# Mutating a minibinder against the RNA-binding protein KhpA

The target was the RNA-binding protein KhpA, with this sequence: MAHDAAIVSPAAHRASAPPLQEPDASDQLLRDLVAHLARGIVDHPEDVSVDILRAGEDAEFELRVHPDDLGHVIGKQGRTARSLRLTLGAAAARLDRDAGLEIAD

The starting minibinder had this sequence: SDVLKEAGFLFVLILIKRMGLSKEEAAEFAGVDPDDEDFALAFAKKVKELIKSGESLEDELKKKYGKKPPPYSAYEILKIL

The predicted pose of the binder on its target:
Amino acid sequence: MAHDAAIVSPAAHRASAPPLQEPDASDQLLRDLVAHLARGIVDHPEDVSVDILRAGEDAEFELRVHPDDLGHVIGKQGRTARSLRLTLGAAAARLDRDAGLEIAD
Amino acid sequence: SDVLKEAGFLFVLILIKRMGLSKEEAAEFAGVDPDDEDFALAFAKKVKELIKSGESLEDELKKKYGKKPPPYSAYEILKIL
Repeated sequence: MAHDAAIVSPAAHRASAPPLQEPDASDQLLRDLVAHLARGIVDHPEDVSVDILRAGEDAEFELRVHPDDLGHVIGKQGRTARSLRLTLGAAAARLDRDAGLEIAD
Repeated sequence: SDVLKEAGFLFVLILIKRMGLSKEEAAEFAGVDPDDEDFALAFAKKVKELIKSGESLEDELKKKYGKKPPPYSAYEILKIL
């Protein structure tokens, strides 16, 4: 029935180790903030998604956009990505935490 | 102030993309030249003034430019910065 070893590790990636903390209202607020900013910038807002990679005091989020919109969220010489990260970090700091952002390519 | 400048930059991008606001219209609203290095910061300060006074950014933009308002949650970021 259950055989777990290697199969669980590579195939069930969404069932990875539990996060440090369960996402709370602050984590969801920060996730929603990134999503709304990105949707405002891109040509395909319906393809924007933001995942919480790590919740809590040292949070990490992952932004995915349509491939044609990657340039829009990075921006000229990375300016837009830096602005997204600084803005997220400032909002997180007001909620007494740190937050990072990965932009999936 | 750097954070406010960066948030202002993102709002300008959003206003141009979503509301059809021209770069010139955004600069006029902020009271600066569109080529001003501090354009984004001036814009963000103007928005924060409206928030603090209880005036609606949406009503101001609609009144002056006939534009749709920005997404509500993007607007919330300036309340917490």

All structures and outcomes here were computed, not measured, with each effect judged from a predicted model of the interface.

## The binder's first helix and C-terminal end

The first step mutated the binder's phenylalanine 9 to serine, and the variant underperformed the starting design in silico by a wide margin. Phe9, on the first helix, had rested against the target's Arg79, Thr80 and Ser83. With serine there, the binder could not be placed reliably on the target. A small hydroxyl probably could not replace the broad surface of the ring. The starting design remained the parent, the running best on which each mutation was made.

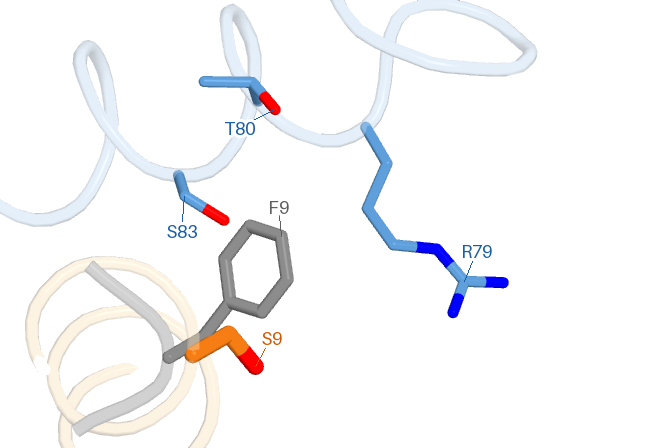
Phenylalanine 9 to serine, with the old side chain in gray, the new one in orange and the target's Arg79, Thr80 and Ser83 in blue. Each close-up shows one of several predicted models, with close polar atoms joined by dashes; a bond that most other predictions lack is treated as absent in the text.

The next step combined phenylalanine 9 to isoleucine with arginine 18 to tyrosine, and it too greatly underperformed. Arg18, farther along the same helix, had hydrogen-bonded to the target's backbone at Arg39 and Val42 and lain against Gly40. Isoleucine is hydrophobic but lacks a flat ring, and tyrosine lacks arginine's multiple hydrogen-bond donors. No dependable binding mode emerged, and either mutation could have been responsible.

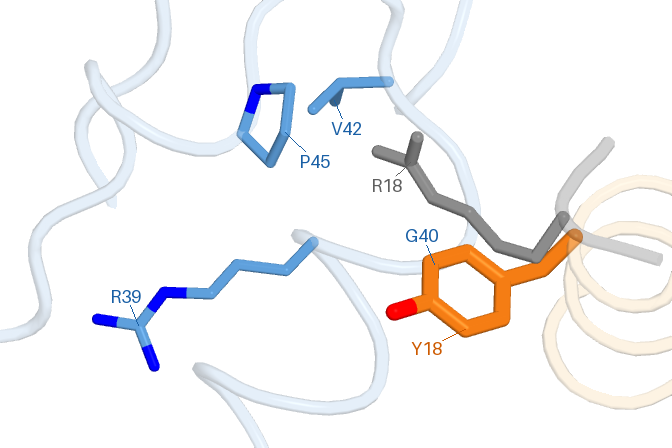
Arginine 18 to tyrosine, with the variant laid onto the parent's pose beside the target's Arg39, Gly40 and Val42.

Mutating arginine 18 to tryptophan together with alanine 74 to glycine gave a design that underperformed the parent. Its position on the target became uncertain. Tryptophan was unlikely to reproduce both of arginine's backbone hydrogen bonds. Ala74 had only grazed the target's His36, but glycine may have loosened the binder's fifth helix, where it sat. The two effects could not be separated.

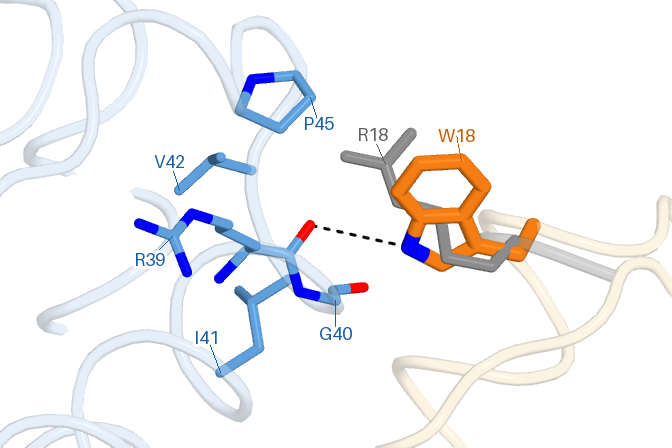
Arginine 18 to tryptophan, near the target's Arg39, Gly40, Ile41 and Val42.

Glutamate 6 to glycine, made alone, also underperformed in silico. On the first helix, Glu6 had formed a salt bridge with the target's Arg79, hydrogen-bonded to Ser83, and leaned on Ser83 and Leu86. Glycine has no side chain to do any of this and tends to destabilize helices, which may explain why the complex no longer had a well-defined arrangement.

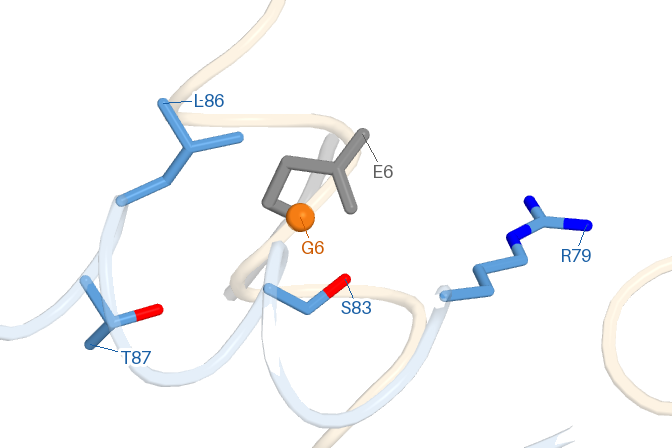
Glutamate 6 to glycine, facing the target's Arg79, Ser83, Leu86 and Thr87.

With leucine 81 to glutamine, at the binder's C terminus, the design underperformed the parent. Leu81 had made only glancing contact with the target's Ala90 and Arg94, yet the variant could not be positioned with any certainty. A nonpolar chain end may suit this patch, although such light contacts explained little.

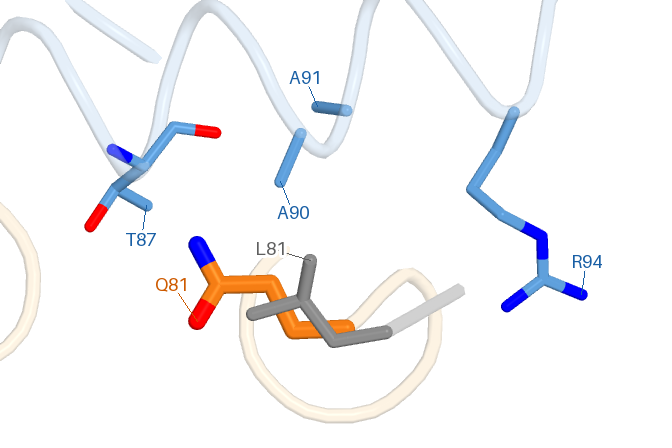
Leucine 81 to glutamine, with the variant laid onto the parent's pose near the target's Ala90, Ala91 and Arg94.

The following step paired valine 3 to alanine with valine 12 to isoleucine, and the result outperformed the parent in silico. Both residues lay on the first helix. Val3 had sat against the target's Ala90, whereas Ala3 lightly brushed Leu86, Thr87 and Ala90. Position 12 had no lasting target contact before or after. Elsewhere, the binder's Ala7 gained a backbone hydrogen bond to the target's Thr87, while its Phe11 and Lys17 settled against the target's Leu37 and Asp43, respectively. Alanine may have let the helix lie closer, or isoleucine may have firmed up the fold. Both mutations were carried forward.

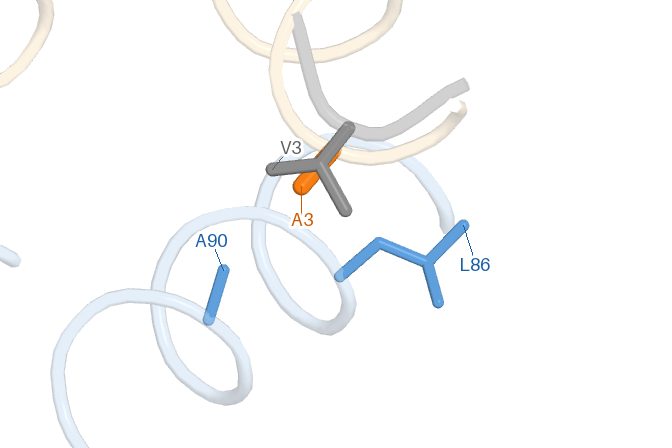
Valine 3 to alanine, beside the target's Leu86 and Ala90.

On this new parent, leucine 10 to tryptophan with lysine 17 to asparagine underperformed heavily. Leu10 had nestled among the target's Leu37, Ser83 and Leu84. Lys17 had run along the target's Ile41, Val42 and Asp43, forming a salt bridge with the aspartate. The variant found no convincing placement. Tryptophan may have been too bulky for leucine's site, while the short, neutral asparagine could not keep the charge pair.

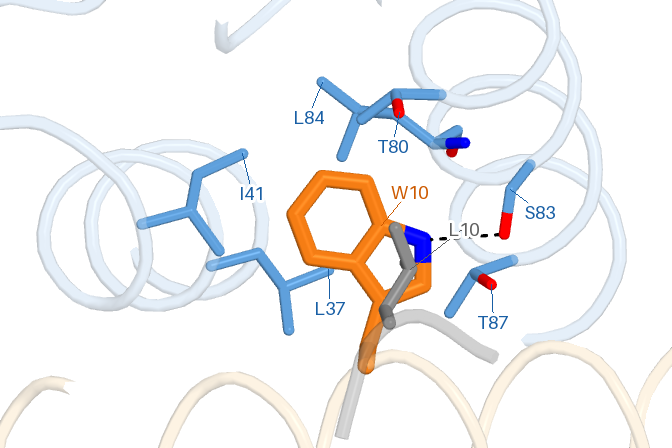
Leucine 10 to tryptophan, among the target's Leu37, Ile41, Ser83 and Leu84.

## The fifth helix alongside the first

Glutamate 76 to alanine underperformed the parent in silico. Neither side chain at this fifth-helix position made sustained contact with the target. The binder's Leu10 and Ile77 both picked up contact with the target's Thr87, while its loop residue Tyr72 lost a hydrogen bond to the target's backbone at His36. The effect was presumably indirect, and these mixed changes did not establish a cause.

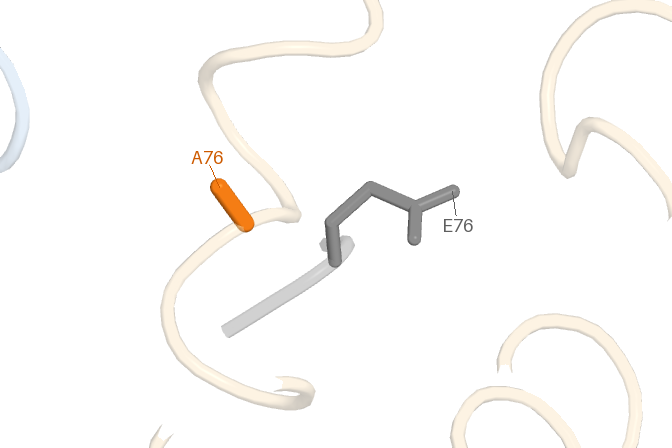
Glutamate 76 to alanine, with no target residue close enough to be drawn.

When arginine 18 to tyrosine was combined with isoleucine 77 to arginine, the design underperformed by a large margin. Ile77, on the fifth helix, had fitted against the target's Leu33 and Ala91, a nonpolar surface likely to be a poor home for a charge. Tyrosine also removed the group through which Arg18 had bonded to the target's backbone. The modelled complex was too uncertain to show which mattered more.

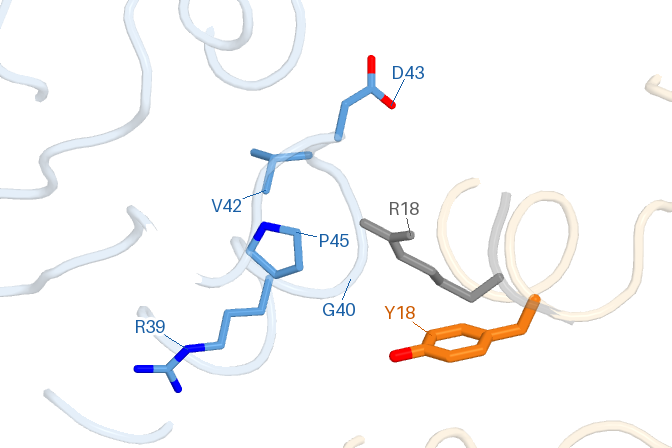
Arginine 18 to tyrosine, near the target's Arg39, Gly40, Val42 and Asp43.

Glutamate 6 to lysine with isoleucine 14 to glutamine likewise greatly underperformed. In the parent, Glu6 had hydrogen-bonded to the target's Ser83 and touched Leu86, while Ile14 had covered the target's Leu37 and Gly40. No trustworthy pose remained. Lysine may have been repelled by the target's nearby arginines, and glutamine would have put a polar amide on a nonpolar patch.

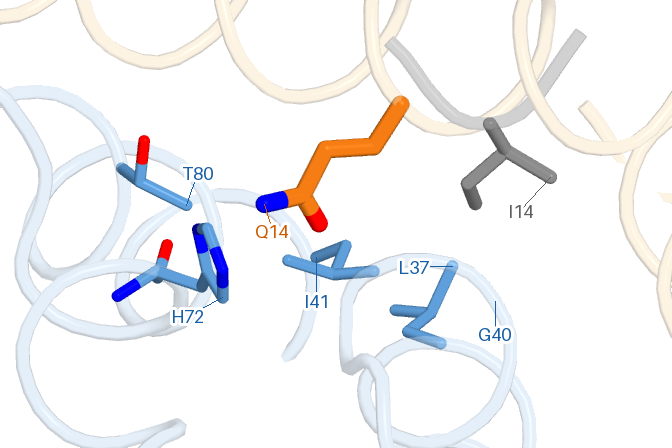
Isoleucine 14 to glutamine, with the variant laid onto the parent's pose by the target's Leu37, Gly40 and Ile41.

The next step made phenylalanine 9 to tyrosine and isoleucine 77 to methionine, and it underperformed in silico. Tyr9 kept the ring's contacts with the target's Arg79, Thr80 and Ser83 and added a hydrogen bond to Thr80. Met77 still reached the target's Leu33 but not Ala91, which the binder's Ile80 touched instead. Methionine's flexibility may have been costly, or the hydroxyl may not have repaid its removal from water. Either way, an extra hydrogen bond did not guarantee a better design.

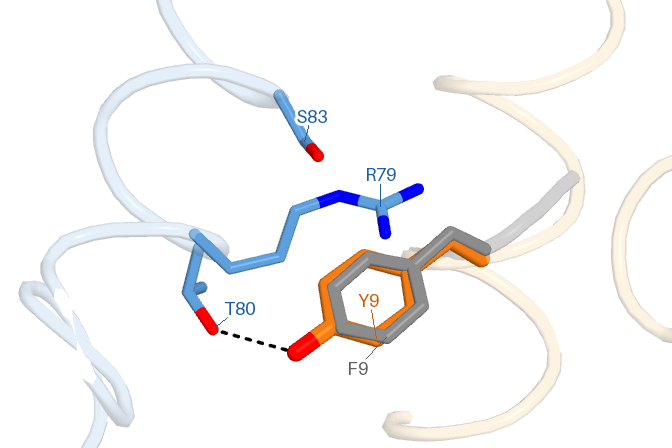
Phenylalanine 9 to tyrosine, against the target's Arg79, Thr80 and Ser83.

Isoleucine 16 to glutamate outperformed the parent in silico. Although on the first helix, neither residue engaged the target consistently. The binder's Arg18 gained a hydrogen bond to the target's backbone at Gly40, while its Ala7 and Tyr72 lost their bonds to the target's Thr87 and His36, respectively. These changes did not clearly explain the gain. Glutamate may simply have suited this part of the helix better than a branched hydrophobic residue. Glu16 joined Ala3 and Ile12 in the parent.

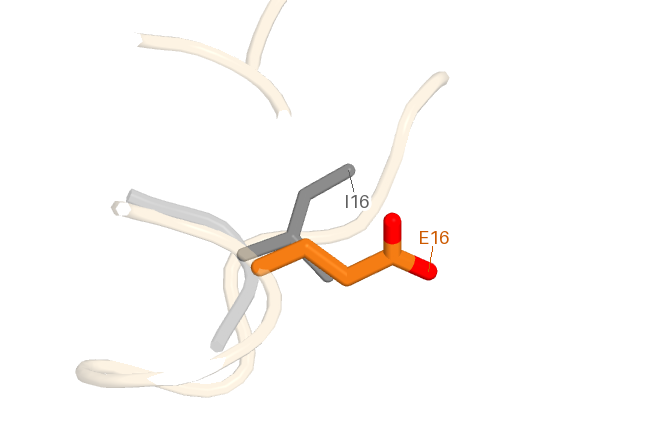
Isoleucine 16 to glutamate, with no target residue near enough to appear.

A variant carrying only isoleucine 77 to histidine underperformed. In this parent, Ile77 had spanned the target's Leu33, Thr87 and Ala91, whereas His77 touched only Leu33. Because the mutation came alone, it gave direct evidence about the position. A branched aliphatic side chain apparently filled this mostly nonpolar site better than a flat, polar ring.

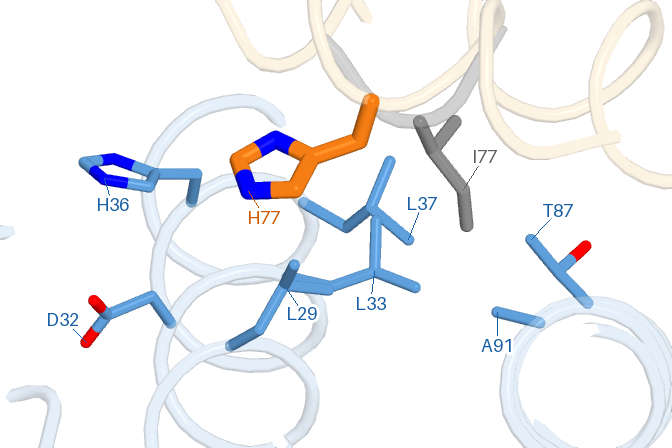
Isoleucine 77 to histidine, with target residues including Leu33, Thr87 and Ala91.

Leucine 10 to phenylalanine plus alanine 74 to phenylalanine underperformed severely in silico. Phe10 retained leucine's contacts with the target's Leu37, Ser83 and Leu84 and extended to Ile41 and Thr80. Ala74 had rested on the target's Leu37, but Phe74 found no stable partner there. The binder's Leu13 and Ile77 gained contact with the target's Ile41 and Leu37, respectively, while Ile77 left the target's Ala91 and Arg18 left its Gly40. One or both rings may have disturbed the seating of the two helices, even though Phe10 touched more of the target.

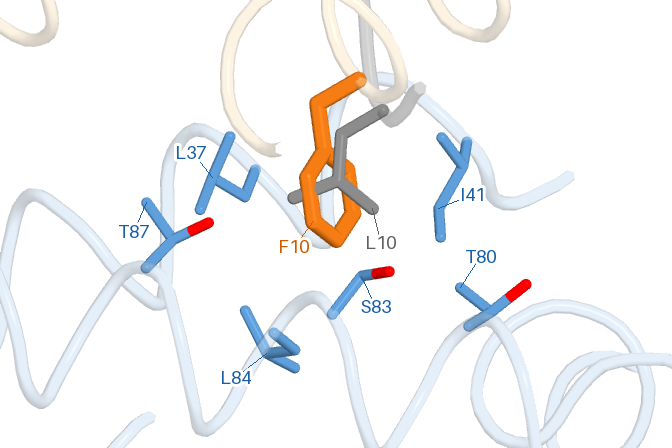
Leucine 10 to phenylalanine, among the target's Leu37, Ile41, Thr80, Ser83 and Leu84.

Mutating lysine 17 to glutamate and tyrosine 72 to isoleucine produced a design that far underperformed the parent. Glu17 abandoned lysine's site on the target's Ile41, Val42 and Asp43, hydrogen-bonding instead to Thr80 and the backbone of Lys76. Ile72 lost the contact that tyrosine had made with the target's Arg39. The whole binder shifted, taking its Glu6 off the target's Ser83 and its Phe9 off the target's Arg79. Repulsion between Glu17 and the target's Asp43 was a plausible cause, though the loop mutation may have contributed.

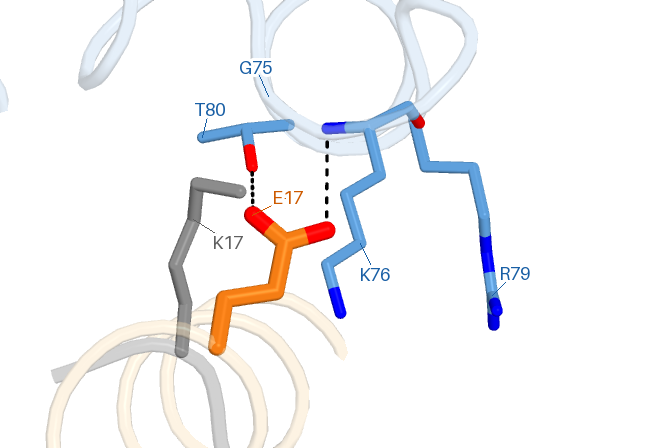
Lysine 17 to glutamate, with the old binder laid onto the new pose near the target's Gly75, Lys76, Arg79 and Thr80.

## The interface rim and the scaffold behind it

Leucine 50 to isoleucine with glutamate 55 to lysine outperformed the parent in silico by a wide margin. Position 50 lay in the binder's third helix and position 55 in a loop, and neither held a target contact before or after. The binder's Tyr72 now lay against the target's His36 and regained the hydrogen bond to its backbone. Meanwhile, the binder's Ile14 left the target's Leu37, and its Arg18 lost hydrogen bonds to the target's backbone at Arg39 and Gly40. A change in internal packing or surface charge may have adjusted how the binder presented its loop, but neither mutation could be credited alone. Both were kept.

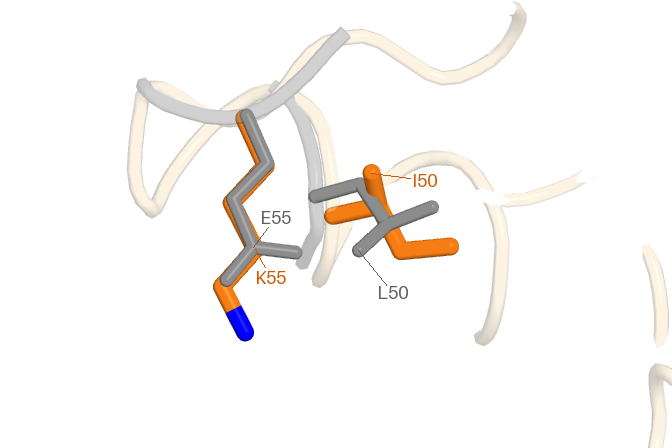
Leucine 50 to isoleucine and glutamate 55 to lysine, with no target residue close enough to be shown.

Against that parent, lysine 79 to phenylalanine underperformed sharply. This fifth-helix position stayed out of regular contact with the target in both designs. The binder's Tyr72 came away from the target's Gly40, while its Ile14 and Arg18 returned to the target's Leu37 and Gly40, respectively. Such modest shifts hardly accounted for so large a drop. Replacing a charge with a hydrophobic ring may have unsettled the binder itself.

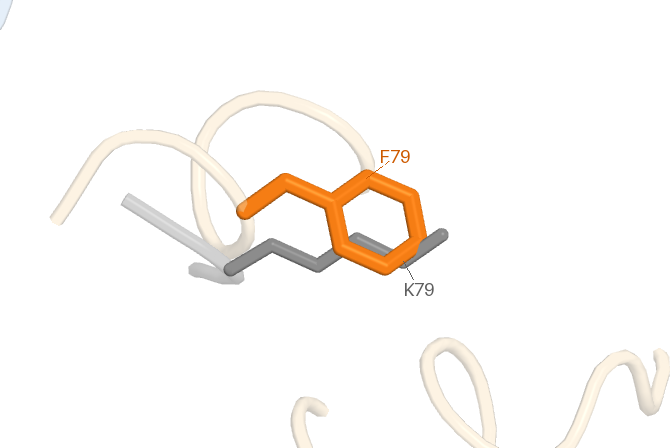
Lysine 79 to phenylalanine, with no target residue within drawing range.

Aspartate 2 to glutamate together with serine 73 to alanine underperformed in silico. Position 2, at the start of the first helix, had no persistent target contact in either form. Ser73 had skimmed the target's His36, and alanine lost that touch. The binder's Ile14 regained the target's Leu37, and its Arg18 regained the target's Arg39 and Gly40, so the contacts offered no clear explanation. Serine often caps the start of a helix, and it may have done so here, next to Tyr72.

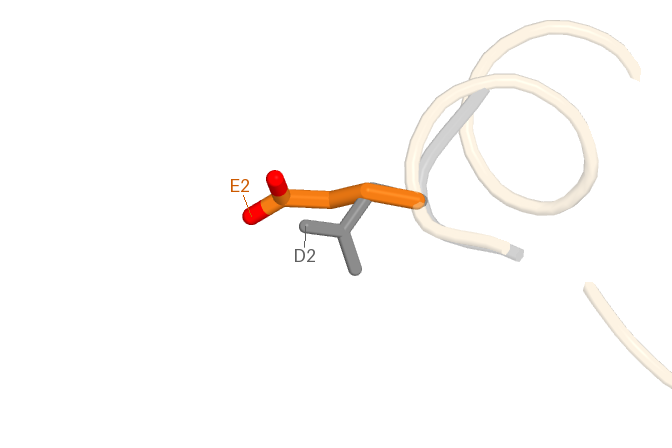
Aspartate 2 to glutamate, with no target residue near enough to be drawn.

With tyrosine 72 to lysine alone, the design greatly underperformed the parent. Tyr72 had lain across the target's His36 and Gly40 and hydrogen-bonded to the His36 backbone, whereas Lys72 made no enduring contact. The binder's Ile80 also lost its backbone hydrogen bond to the target's Arg94. New bonds from Arg18 to the target's backbone at Gly40 and Val42, and the return of Ile14 to the target's Leu37, did not compensate. A flexible, charged chain apparently could not replace a rigid ring as this loop's anchor.

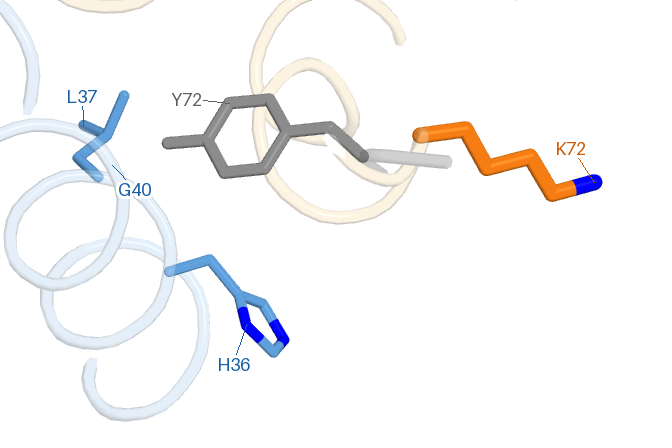
Tyrosine 72 to lysine, beside the target's His36, Leu37 and Gly40.

## The whole interface

The best design carried valine 3 to alanine, valine 12 to isoleucine, isoleucine 16 to glutamate, leucine 50 to isoleucine and glutamate 55 to lysine. It far outperformed the starting design in silico, and its interface was predicted with confidence.

Its sequence was: SDALKEAGFLFILILEKRMGLSKEEAAEFAGVDPDDEDFALAFAKKVKEIIKSGKSLEDELKKKYGKKPPPYSAYEILKIL

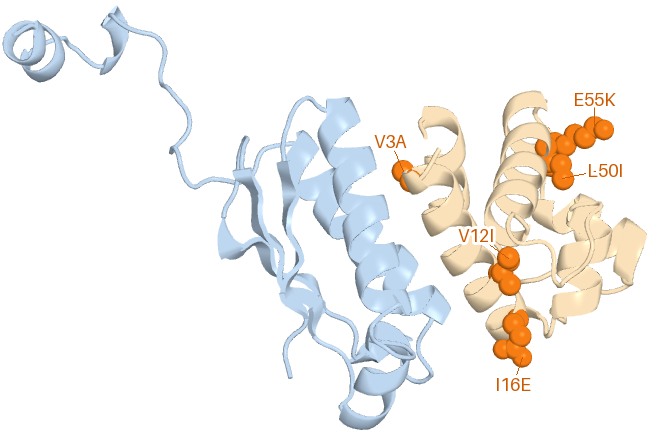
The whole final complex, with the target in pale blue, the binder in pale orange and the side chains that differ from the start as orange spheres.

The predictions favored a first helix with a hydrophobic middle between two opposite charges. At one end, the acidic Glu6 paired with the target's Arg79 and Arg82 and hydrogen-bonded to Ser83. At the other, the basic Lys17 crossed the target's Ile41 and Val42 to pair with Asp43. Between them, the aromatic Phe9 covered the target's Arg79, Thr80 and Ser83, and the medium-sized Leu10 fitted against the target's Leu37, Ser83 and Leu84. The binder's Phe11 and Ile14 extended this nonpolar face over the target's Leu37, Gly40 and Ile41. Its Arg18 was not among the final design's main contacts, although every variant that replaced it, always alongside another mutation, underperformed.

Beyond that helix, the predictions favored tyrosine at binder position 72, against the target's His36 and Gly40, and isoleucine at 77, against the target's Leu33 and Ala91. A nonpolar end, Ile80 and Leu81, met the target's Arg94 and Ala90.

They argued against stripping down the side chains at binder positions 6 and 9, putting lysine at 72 or phenylalanine at 79, removing the glutamate at 76, and making 77 or 81 polar. On the weaker evidence of paired mutations, they also discouraged charge reversal at 6 or 17, large rings at 10 or 74, and a polar residue at 14. What they favored was keeping the main contact residues and varying the edge and scaffold around them, where every predicted gain arose, though several losses did too.